Mutating a minibinder against a phage RecA-dependent nuclease

The surface the binder covers is a mostly helical face of a phage RecA-dependent nuclease. It has a hydrophobic patch built around a tryptophan, an acidic stretch of helix beside it, and loops with exposed backbone. The binder, 67 residues long, lays two helices across this face. Every structure and outcome here is a computer prediction, and none comes from a measurement.

Target sequence: MLKSRNVTKEQEQFHDDICQHVGCLACWLEGRFNDYVSVHHIDGRTKPDAHWLVLAPCGNHHQIGSGCEAIHKNKARFVKQYGTEMELYKMQVEILLDKKIHVPERVLSLSGFKA

Starting binder: QPRESREEQMRLRFRFFVRRVREAARTGRHVDRTRRFARANVEDFGRYGPEELARTLLAALRELDAQ

Predicted structure:
């Protein structure tokens, strides 16, 4: 098992906020709110920002957004339909800001809201 | 925290998609998926939201299509 980084309290709050207030972004873009979701790591669990670079896809959309190299062609279909994971990450942050929900400074930086 | 009312949710989505549609018109980027998402949401505006918001989003979509 690769050694994953511990999740900080601030990171846990961010995970809860995206699940509760945004949910599955693919569903959200299609006009639905779906909070039956799980945290998905865009860039694995071992890098310094791993627990910041997260989305909350539902089961139906999770398979495409997992970032596994073996699913690359499924990922390409997802990207065509919804955008890249980092494009969705920025949209997720935009929604949180629109709802006046606290966005951690590191997340603002990673998403490009702090140029 | 209490969930927003349906009207508040519709206003949030309206502002989000108007921004996306206008940016797509300005940059030419992501036009097809932006149109699709905006259209999926404009039907909900007509059913559950203020008619003015639906008209505003439809106007933005017409501007995008004119590019």
């Amino acid at each position: 098992m690769l050694k994953s980084r511990n999740v900080t309290k601030e990171q846990e709050q961010f995970h809860d906020d995206i699940c509760q207030h945004v949910g599955c972004l693919a569903c959200w873009l299609e006009g639905r709110f779906n909070d039956y979701v799980s945290v998905h790591h865009i860039d694995g669990r071992t890098k310094p920002d791993a627990h910041w670079l997260v989305l909350a896809p539902c089961g139906n959309h999770h398979q495409i957004g997992s970032g596994c190299e073996a699913i690359h062609k499924n990922k390409a279909r997802f990207v065509k339909q919804y955008g890249t994971e980092m494009e969705l990450y920025k949209m997720q942050v935009e929604i949180l800001l629109d709802k006046k929900i606290h966005v951690p400074e590191r997340v603002l930086s990673l998403s490009g809201f702090k140029a | 925290q209490p969930r927003e009312s349906r009207e508040e949710q519709m206003r949030l989505r309206f502002r989000f998609f108007v921004r996306r549609v206008r940016e797509a018109a300005r940059t030419g980027r992501h036009v097809d998926r932006t149109r699709r998402f905006a259209r999926a949401n404009v039907e909900d505006f007509g059913r559950y939201g203020p008619e003015e918001l639906a008209r505003t989003l439809l106007a933005a979509l017409r501007e995008l299509d004119a590019q």

From the binder's first helix, Leu12, Arg13, Phe16 and Phe17 gather around target Trp28, while Arg19 and Arg20 face the acidic stretch. From the second, Arg33, Arg36 and Asn41 hydrogen-bond to the target's backbone, and Phe37 rests on target Leu29 and Tyr82. Each mutant is made from, and compared with, the best binder so far, called the template.

Gln9→Ile is a large predicted loss for binding. Neither side chain holds a steady contact from this spot in the first helix. Nearby, Leu12 and Phe17 come off target Trp28, and Phe16 off target Glu94. The effect may be indirect, through a shift in how the helix sits.

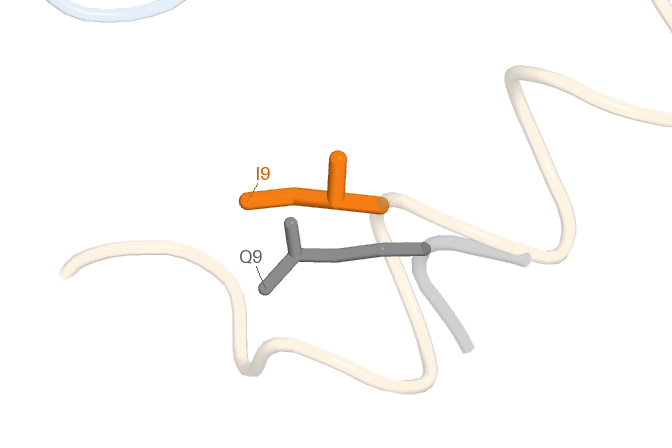
Gln9→Ile, with no target residue near enough to draw; close-ups show the old side chain in gray, the new one in orange and target residues in blue. In every panel, a dashed line is a polar contact in that particular model; some don't hold up in repeat predictions, and the text doesn't count them.

Arg13→Gln in the binder greatly weakens predicted binding. The arginine hydrogen-bonds to the backbone of target Trp28 and Arg32 and lies against Trp28 and Gly31. The shorter glutamine keeps only the Trp28 contacts, and the binder's Leu12 slips off that ring. Arginine's reach seems useful in this template, though the contacts may not tell the whole story.

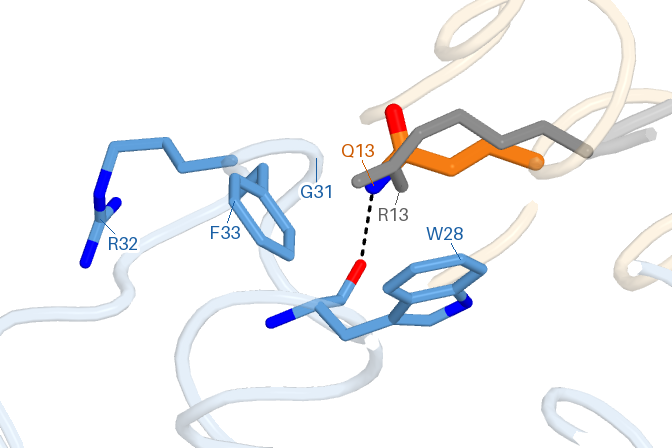
Arg13→Gln with target Trp28, Gly31, Arg32 and Phe33.

With Arg13→Tyr and Phe16→Leu in place, the binder is predicted to fall far short of the template. No reliable docked arrangement emerges, so there are no new contacts to read. Both original residues touch target Trp28, and Phe16 also covers target Met91, Glu94 and Ile95. Either mutation could be responsible.

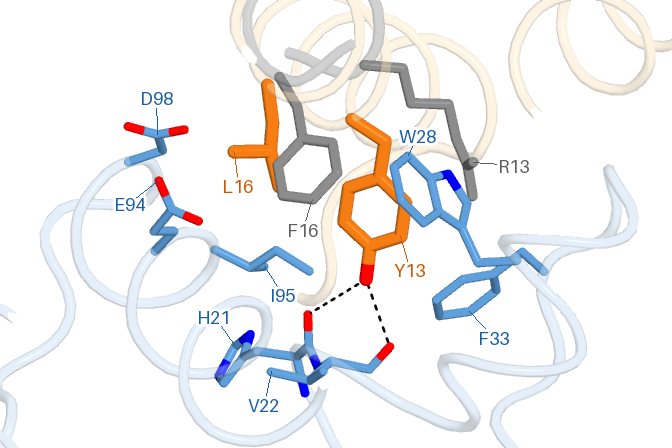
Arg13→Tyr and Phe16→Leu with target residues including Trp28, Phe33, Glu94 and Ile95.

Once Arg3→Lys and Phe16→Met are introduced, binding is expected to drop sharply. Again the binder cannot be placed with confidence. Arg3, in the opening loop, has no stable contact to lose, so suspicion falls on position 16, although the pair is not separated. A flexible methionine may fill the hydrophobic patch less well than a broad, rigid ring.

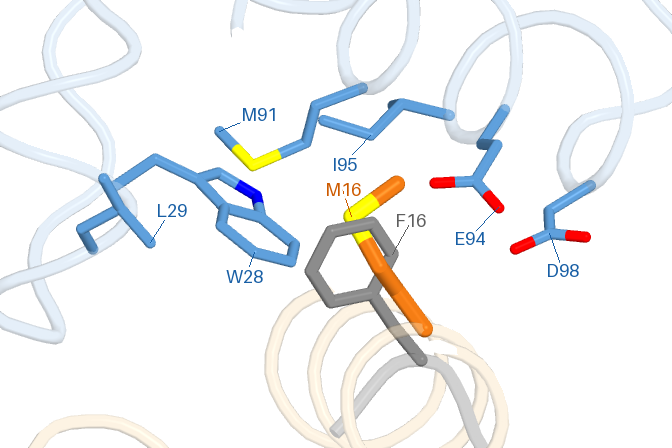
Phe16→Met with target Trp28, Leu29, Met91, Glu94, Ile95 and Asp98.

Asn41→Val is predicted to bind much more loosely than the template. The asparagine, in the second helix, hydrogen-bonds to the backbone of target Leu29. Valine has no polar group to do this and makes no lasting contact. The binder's Phe45 picks up target Gly31, but Leu12 leaves target Trp28. The lost hydrogen bond is a plausible cause.

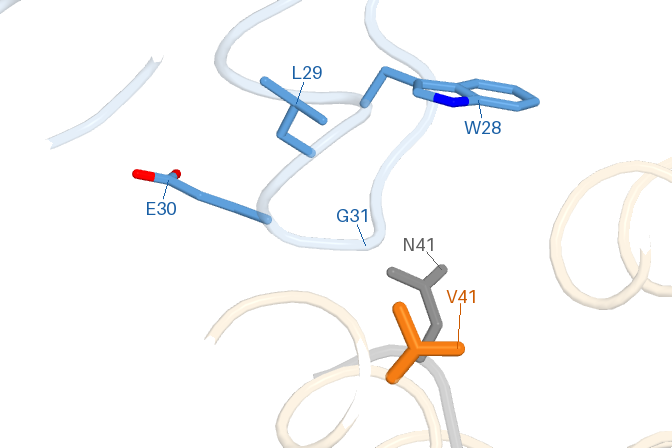
Asn41→Val with target Trp28, Leu29, Glu30 and Gly31.

Arg3→Thr with Phe37→Glu is a heavy loss for computed binding. Thr3 only grazes target Gln20 and His21. Where Phe37 spans target Leu29 and Tyr82, glutamate touches Leu29 alone. The binder's Arg13 and Asn41 also lose their hydrogen bonds to the backbone of target Trp28 and Leu29. A charge on this hydrophobic surface is the likelier culprit, though it is not tested alone.

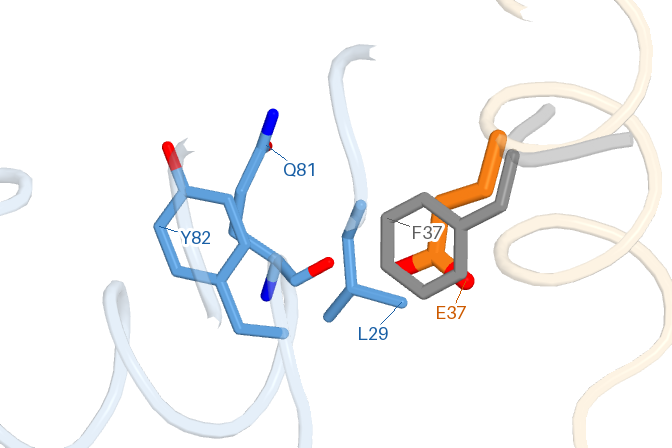
Phe37→Glu with target Leu29, Gln81 and Tyr82.

Glu4→Tyr in the binder's opening loop weakens modelled binding by a wide margin. The glutamate has no steady partner, whereas tyrosine hydrogen-bonds to target His21 and leans on target Lys99. However, the binder's Phe17 leaves target Trp28, and its Glu23 comes close to the like-charged target Glu94. New contacts at the edge may come at the expense of the central fit.

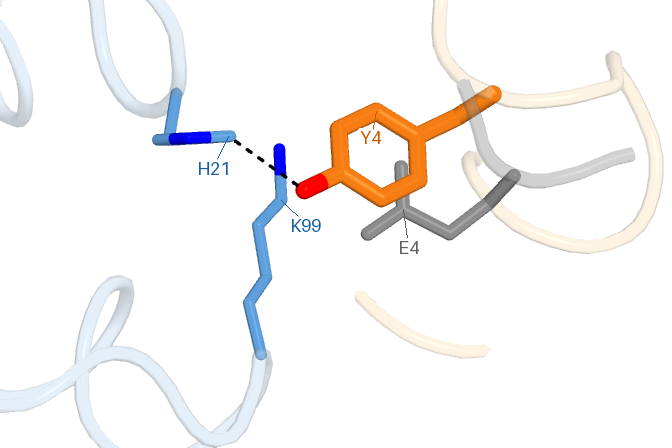
Glu4→Tyr with target His21 and Lys99.

With Arg13→Gln and Arg20→His in place, the binder roughly matches the template in the prediction. Gln13 still touches target Trp28 but makes no backbone hydrogen bond. His20 exchanges a salt bridge to target Glu94 for a hydrogen bond, and packs against that residue and target Met91. Since Arg13→Gln alone is so costly, the histidine appears to compensate. The template stays unchanged.

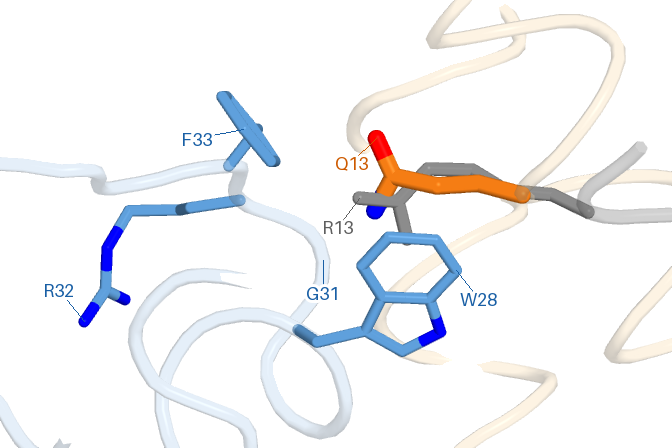
Arg13→Gln with target Trp28, Gly31, Arg32 and Phe33.

Once Ala40→Gly and Asp44→Arg are made in the second helix, binding is expected to increase. Glycine gives up the alanine's contact with target Glu30. Asp44 hardly reaches target Gly31, whereas arginine lies against it and hydrogen-bonds to its backbone, and the binder's Phe45 settles there too. Removing a negative charge near target Glu30 may help, as may the room left by glycine, but credit cannot be divided. Both mutations enter the template.

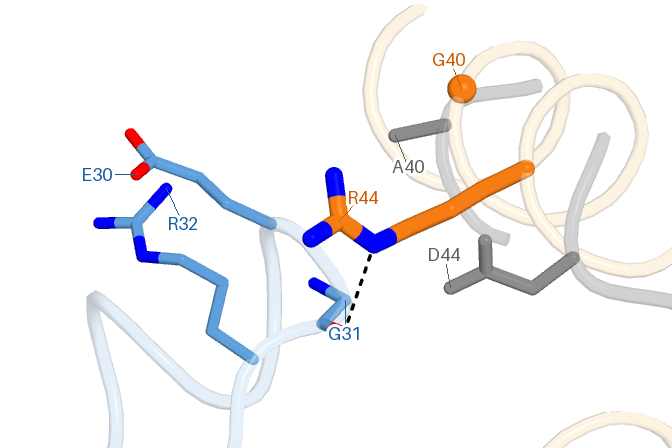
Ala40→Gly and Asp44→Arg with target Glu30, Gly31 and Arg32.

Arg3→Trp is probably indistinguishable from the template in predicted binding, and it is not kept. Neither residue engages the target steadily. Tolerance of so different a side chain suggests that the earlier losses involving position 3 owe more to the mutations at Phe16 and Phe37.

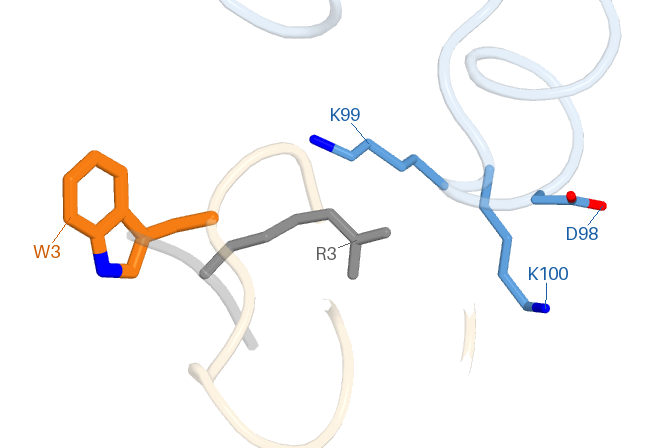
Arg3→Trp with target Asp98, Lys99 and Lys100.

Gln1→Asp with Arg33→Leu is a large predicted loss for binding. Position 1 has no stable contact before or after. In this template Arg33 hydrogen-bonds to the backbone of target Val79, packs against target Tyr82 and forms a salt bridge with target Glu87. Leucine touches target Gln81 and Tyr82 but can make neither polar interaction, which may explain the result, though Asp1 could contribute.

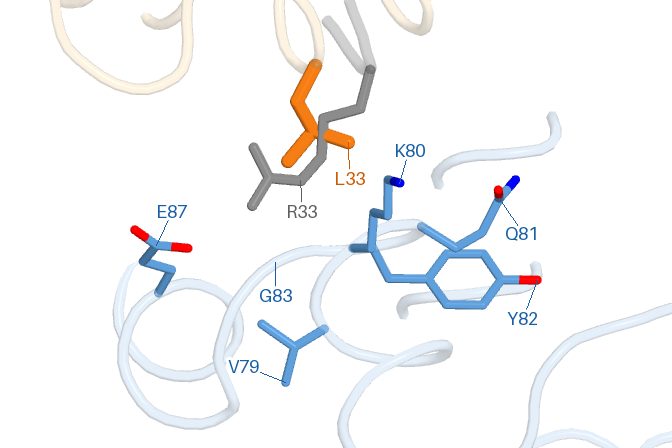
Arg33→Leu with target Val79 through Gly83 and Glu87.

Arg13→Gln, now in the binder carrying Gly40 and Arg44, greatly weakens predicted binding. Contacts at position 13 do not explain this, as glutamine reproduces the arginine's hold on target Trp28 and Gly31. Elsewhere, the binder's Leu12 and Phe17 leave Trp28, and Arg44 loses its hydrogen bond to Gly31. The arginine may help to seat its neighbors.

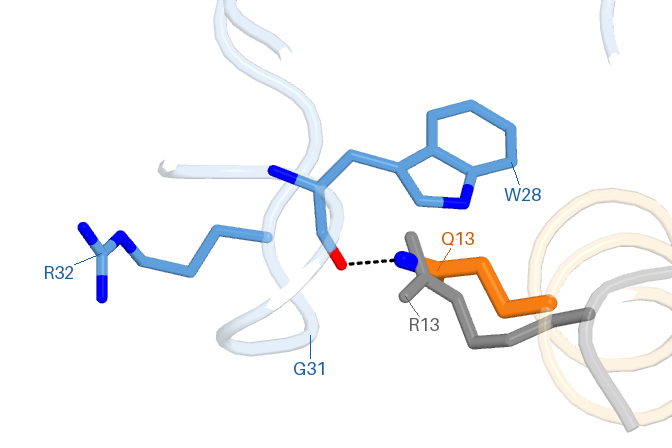
Arg13→Gln with target Trp28, Gly31 and Arg32.

With Arg33→Tyr and Phe37→Tyr in place, the binder is predicted to underperform the template by far. Tyr37 keeps the packing on target Leu29 and Tyr82 and adds hydrogen bonding to target Gln81. Tyr33 lies along target Gln81 to Gly83 but forfeits the polar links to target Val79 and Glu87, and the first helix sheds some packing. Both mutants lacking Arg33 fare poorly, which hints that its charge matters, though neither isolates it.

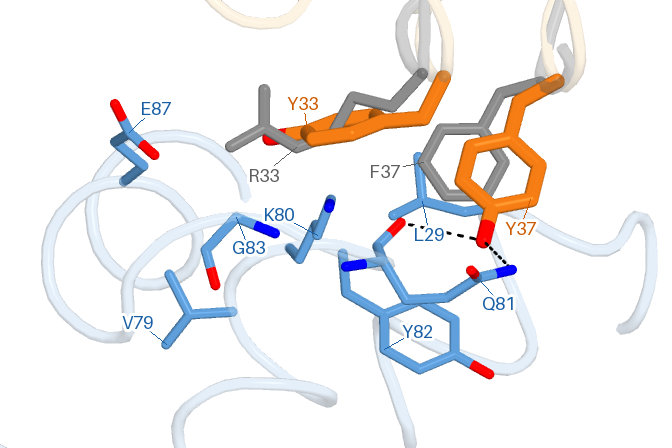
Arg33→Tyr and Phe37→Tyr with target residues including Leu29, Gln81, Tyr82 and Glu87.

Once Arg20→His is made on its own, binding is expected to rise above the template's. The salt bridge with target Glu94 again gives way to a hydrogen bond and packing against target Met91 and Glu94. The binder's Arg33 also gains a hydrogen bond to the backbone of target Tyr82. A compact polar ring seems to suit this boundary between hydrophobic and acidic surface, especially with Arg19 already supplying a charge. His20 joins the template.

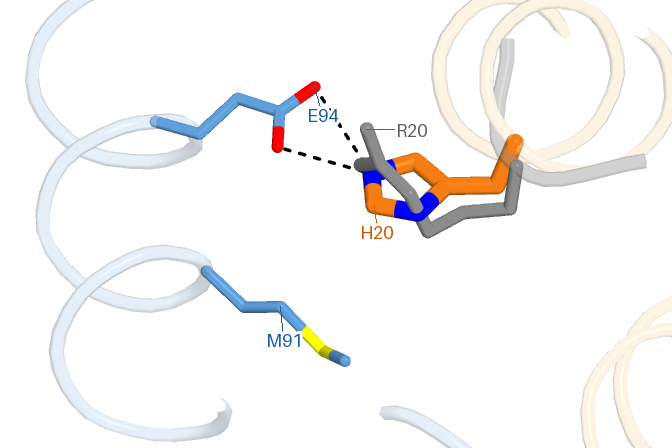
Arg20→His with target Met91 and Glu94.

Leu12→Thr with Arg26→Ala is predicted to bind about as tightly as the template. Leu12 touches target Trp28, Asp98 and Lys99, while the smaller threonine reaches only Lys99. Position 26, also in the first helix, stays clear of the target. Leu12's packing thus looks dispensable here, so its loss in earlier mutants may be a symptom of a shifted helix. Neither mutation is carried forward.

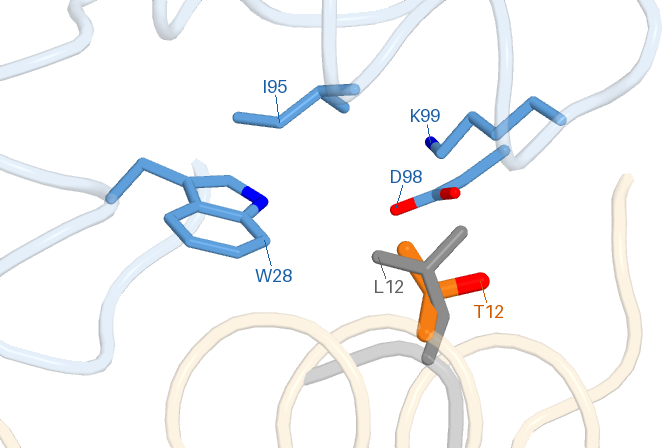
Leu12→Thr with target Trp28, Ile95, Asp98 and Lys99.

Arg19→Glu is a steep loss for modelled binding. The arginine forms salt bridges with target Glu94 and Asp98. Glutamate loses them and puts its own negative charge near Glu94, while the binder's Phe16 loses touch with target Leu29. Lost attraction, probably compounded by repulsion, fits the result.

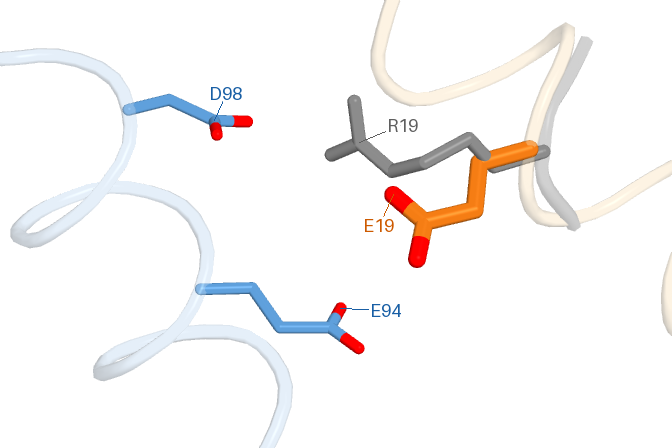
Arg19→Glu with target Glu94 and Asp98.

Glu4→Trp and Arg19→Leu in the binder together weaken predicted binding severely. In this template Glu4 has a salt bridge with target Lys99, which tryptophan can only lean against. Leu19 makes no steady contact in place of the arginine's pairing with target Glu94 and Asp98. Both positions have also fared poorly when mutated singly, so either could account for the drop.

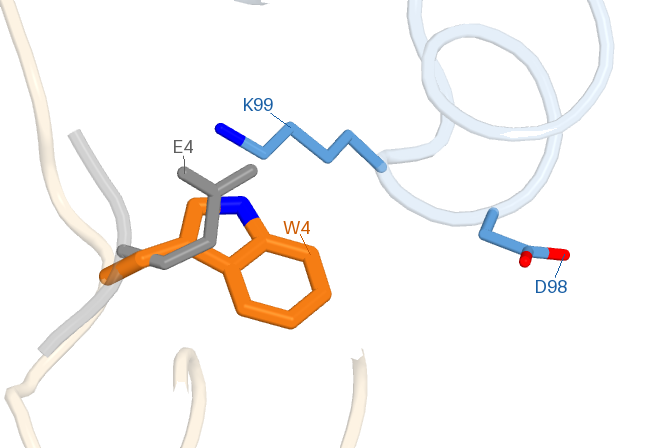
Glu4→Trp with target Asp98 and Lys99.

With Arg44→Asn in place, the binder is predicted to stay about level with the template, which keeps its arginine. Asparagine loses both the packing and the backbone hydrogen bond at target Gly31, so these appear to add little. The earlier gain may instead come from removing Asp44, from Gly40, or from both.

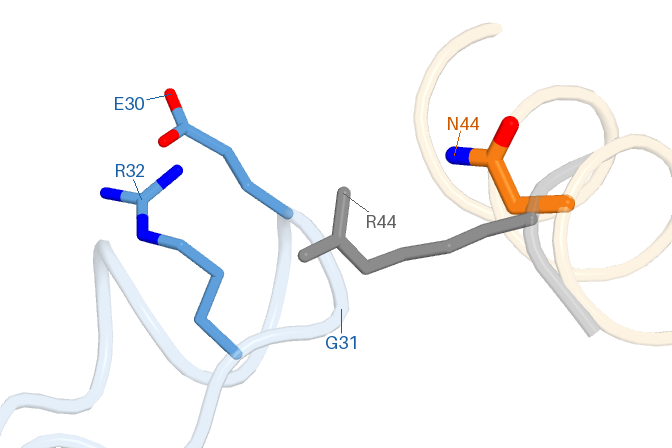
Arg44→Asn with target Glu30, Gly31 and Arg32.

The best design overall carries Arg20→His, Ala40→Gly and Asp44→Arg. Its predicted binding is far better than that of the starting binder, and its interface is modelled with confidence.

Final binder: QPRESREEQMRLRFRFFVRHVREAARTGRHVDRTRRFARGNVERFGRYGPEELARTLLAALRELDAQ

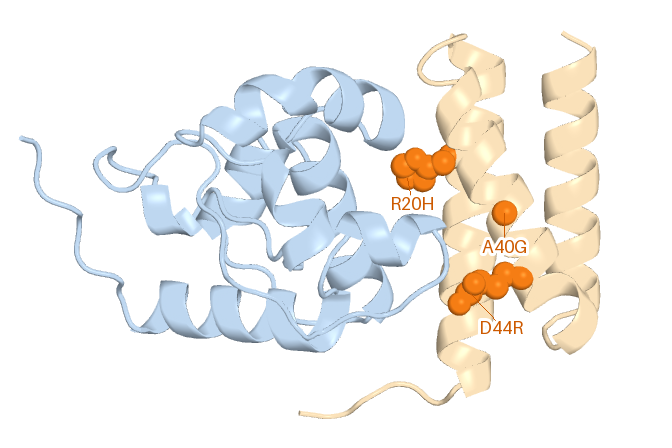
The whole final complex, with the target in pale blue, the binder in pale orange and side chains that differ from the start as orange spheres.

The predictions favor an aromatic center on this target: binder Phe16 and Phe17 over the patch around target Trp28, and Phe37 between target Leu29 and Tyr82. That preference rests on contacts and paired mutations, and Phe17 is never varied. Around the center they favor polar side chains that reach the target's backbone, with arginine at binder position 13 and asparagine at 41. The acidic surface is best met by binder Arg19 at target Glu94 and Asp98, probably by Arg33 at target Glu87, and by histidine at binder position 20, where it can both pack and hydrogen-bond.

Binder positions 3, 12, 26 and 44 look more forgiving, although Gly40 with arginine or asparagine at 44 is preferred to the original alanine and aspartate. The predictions disfavor acidic residues facing the target's acidic stretch or hydrophobic patch, hydrophobic replacements for the polar anchors, aromatic rings at binder position 4, and isoleucine at 9.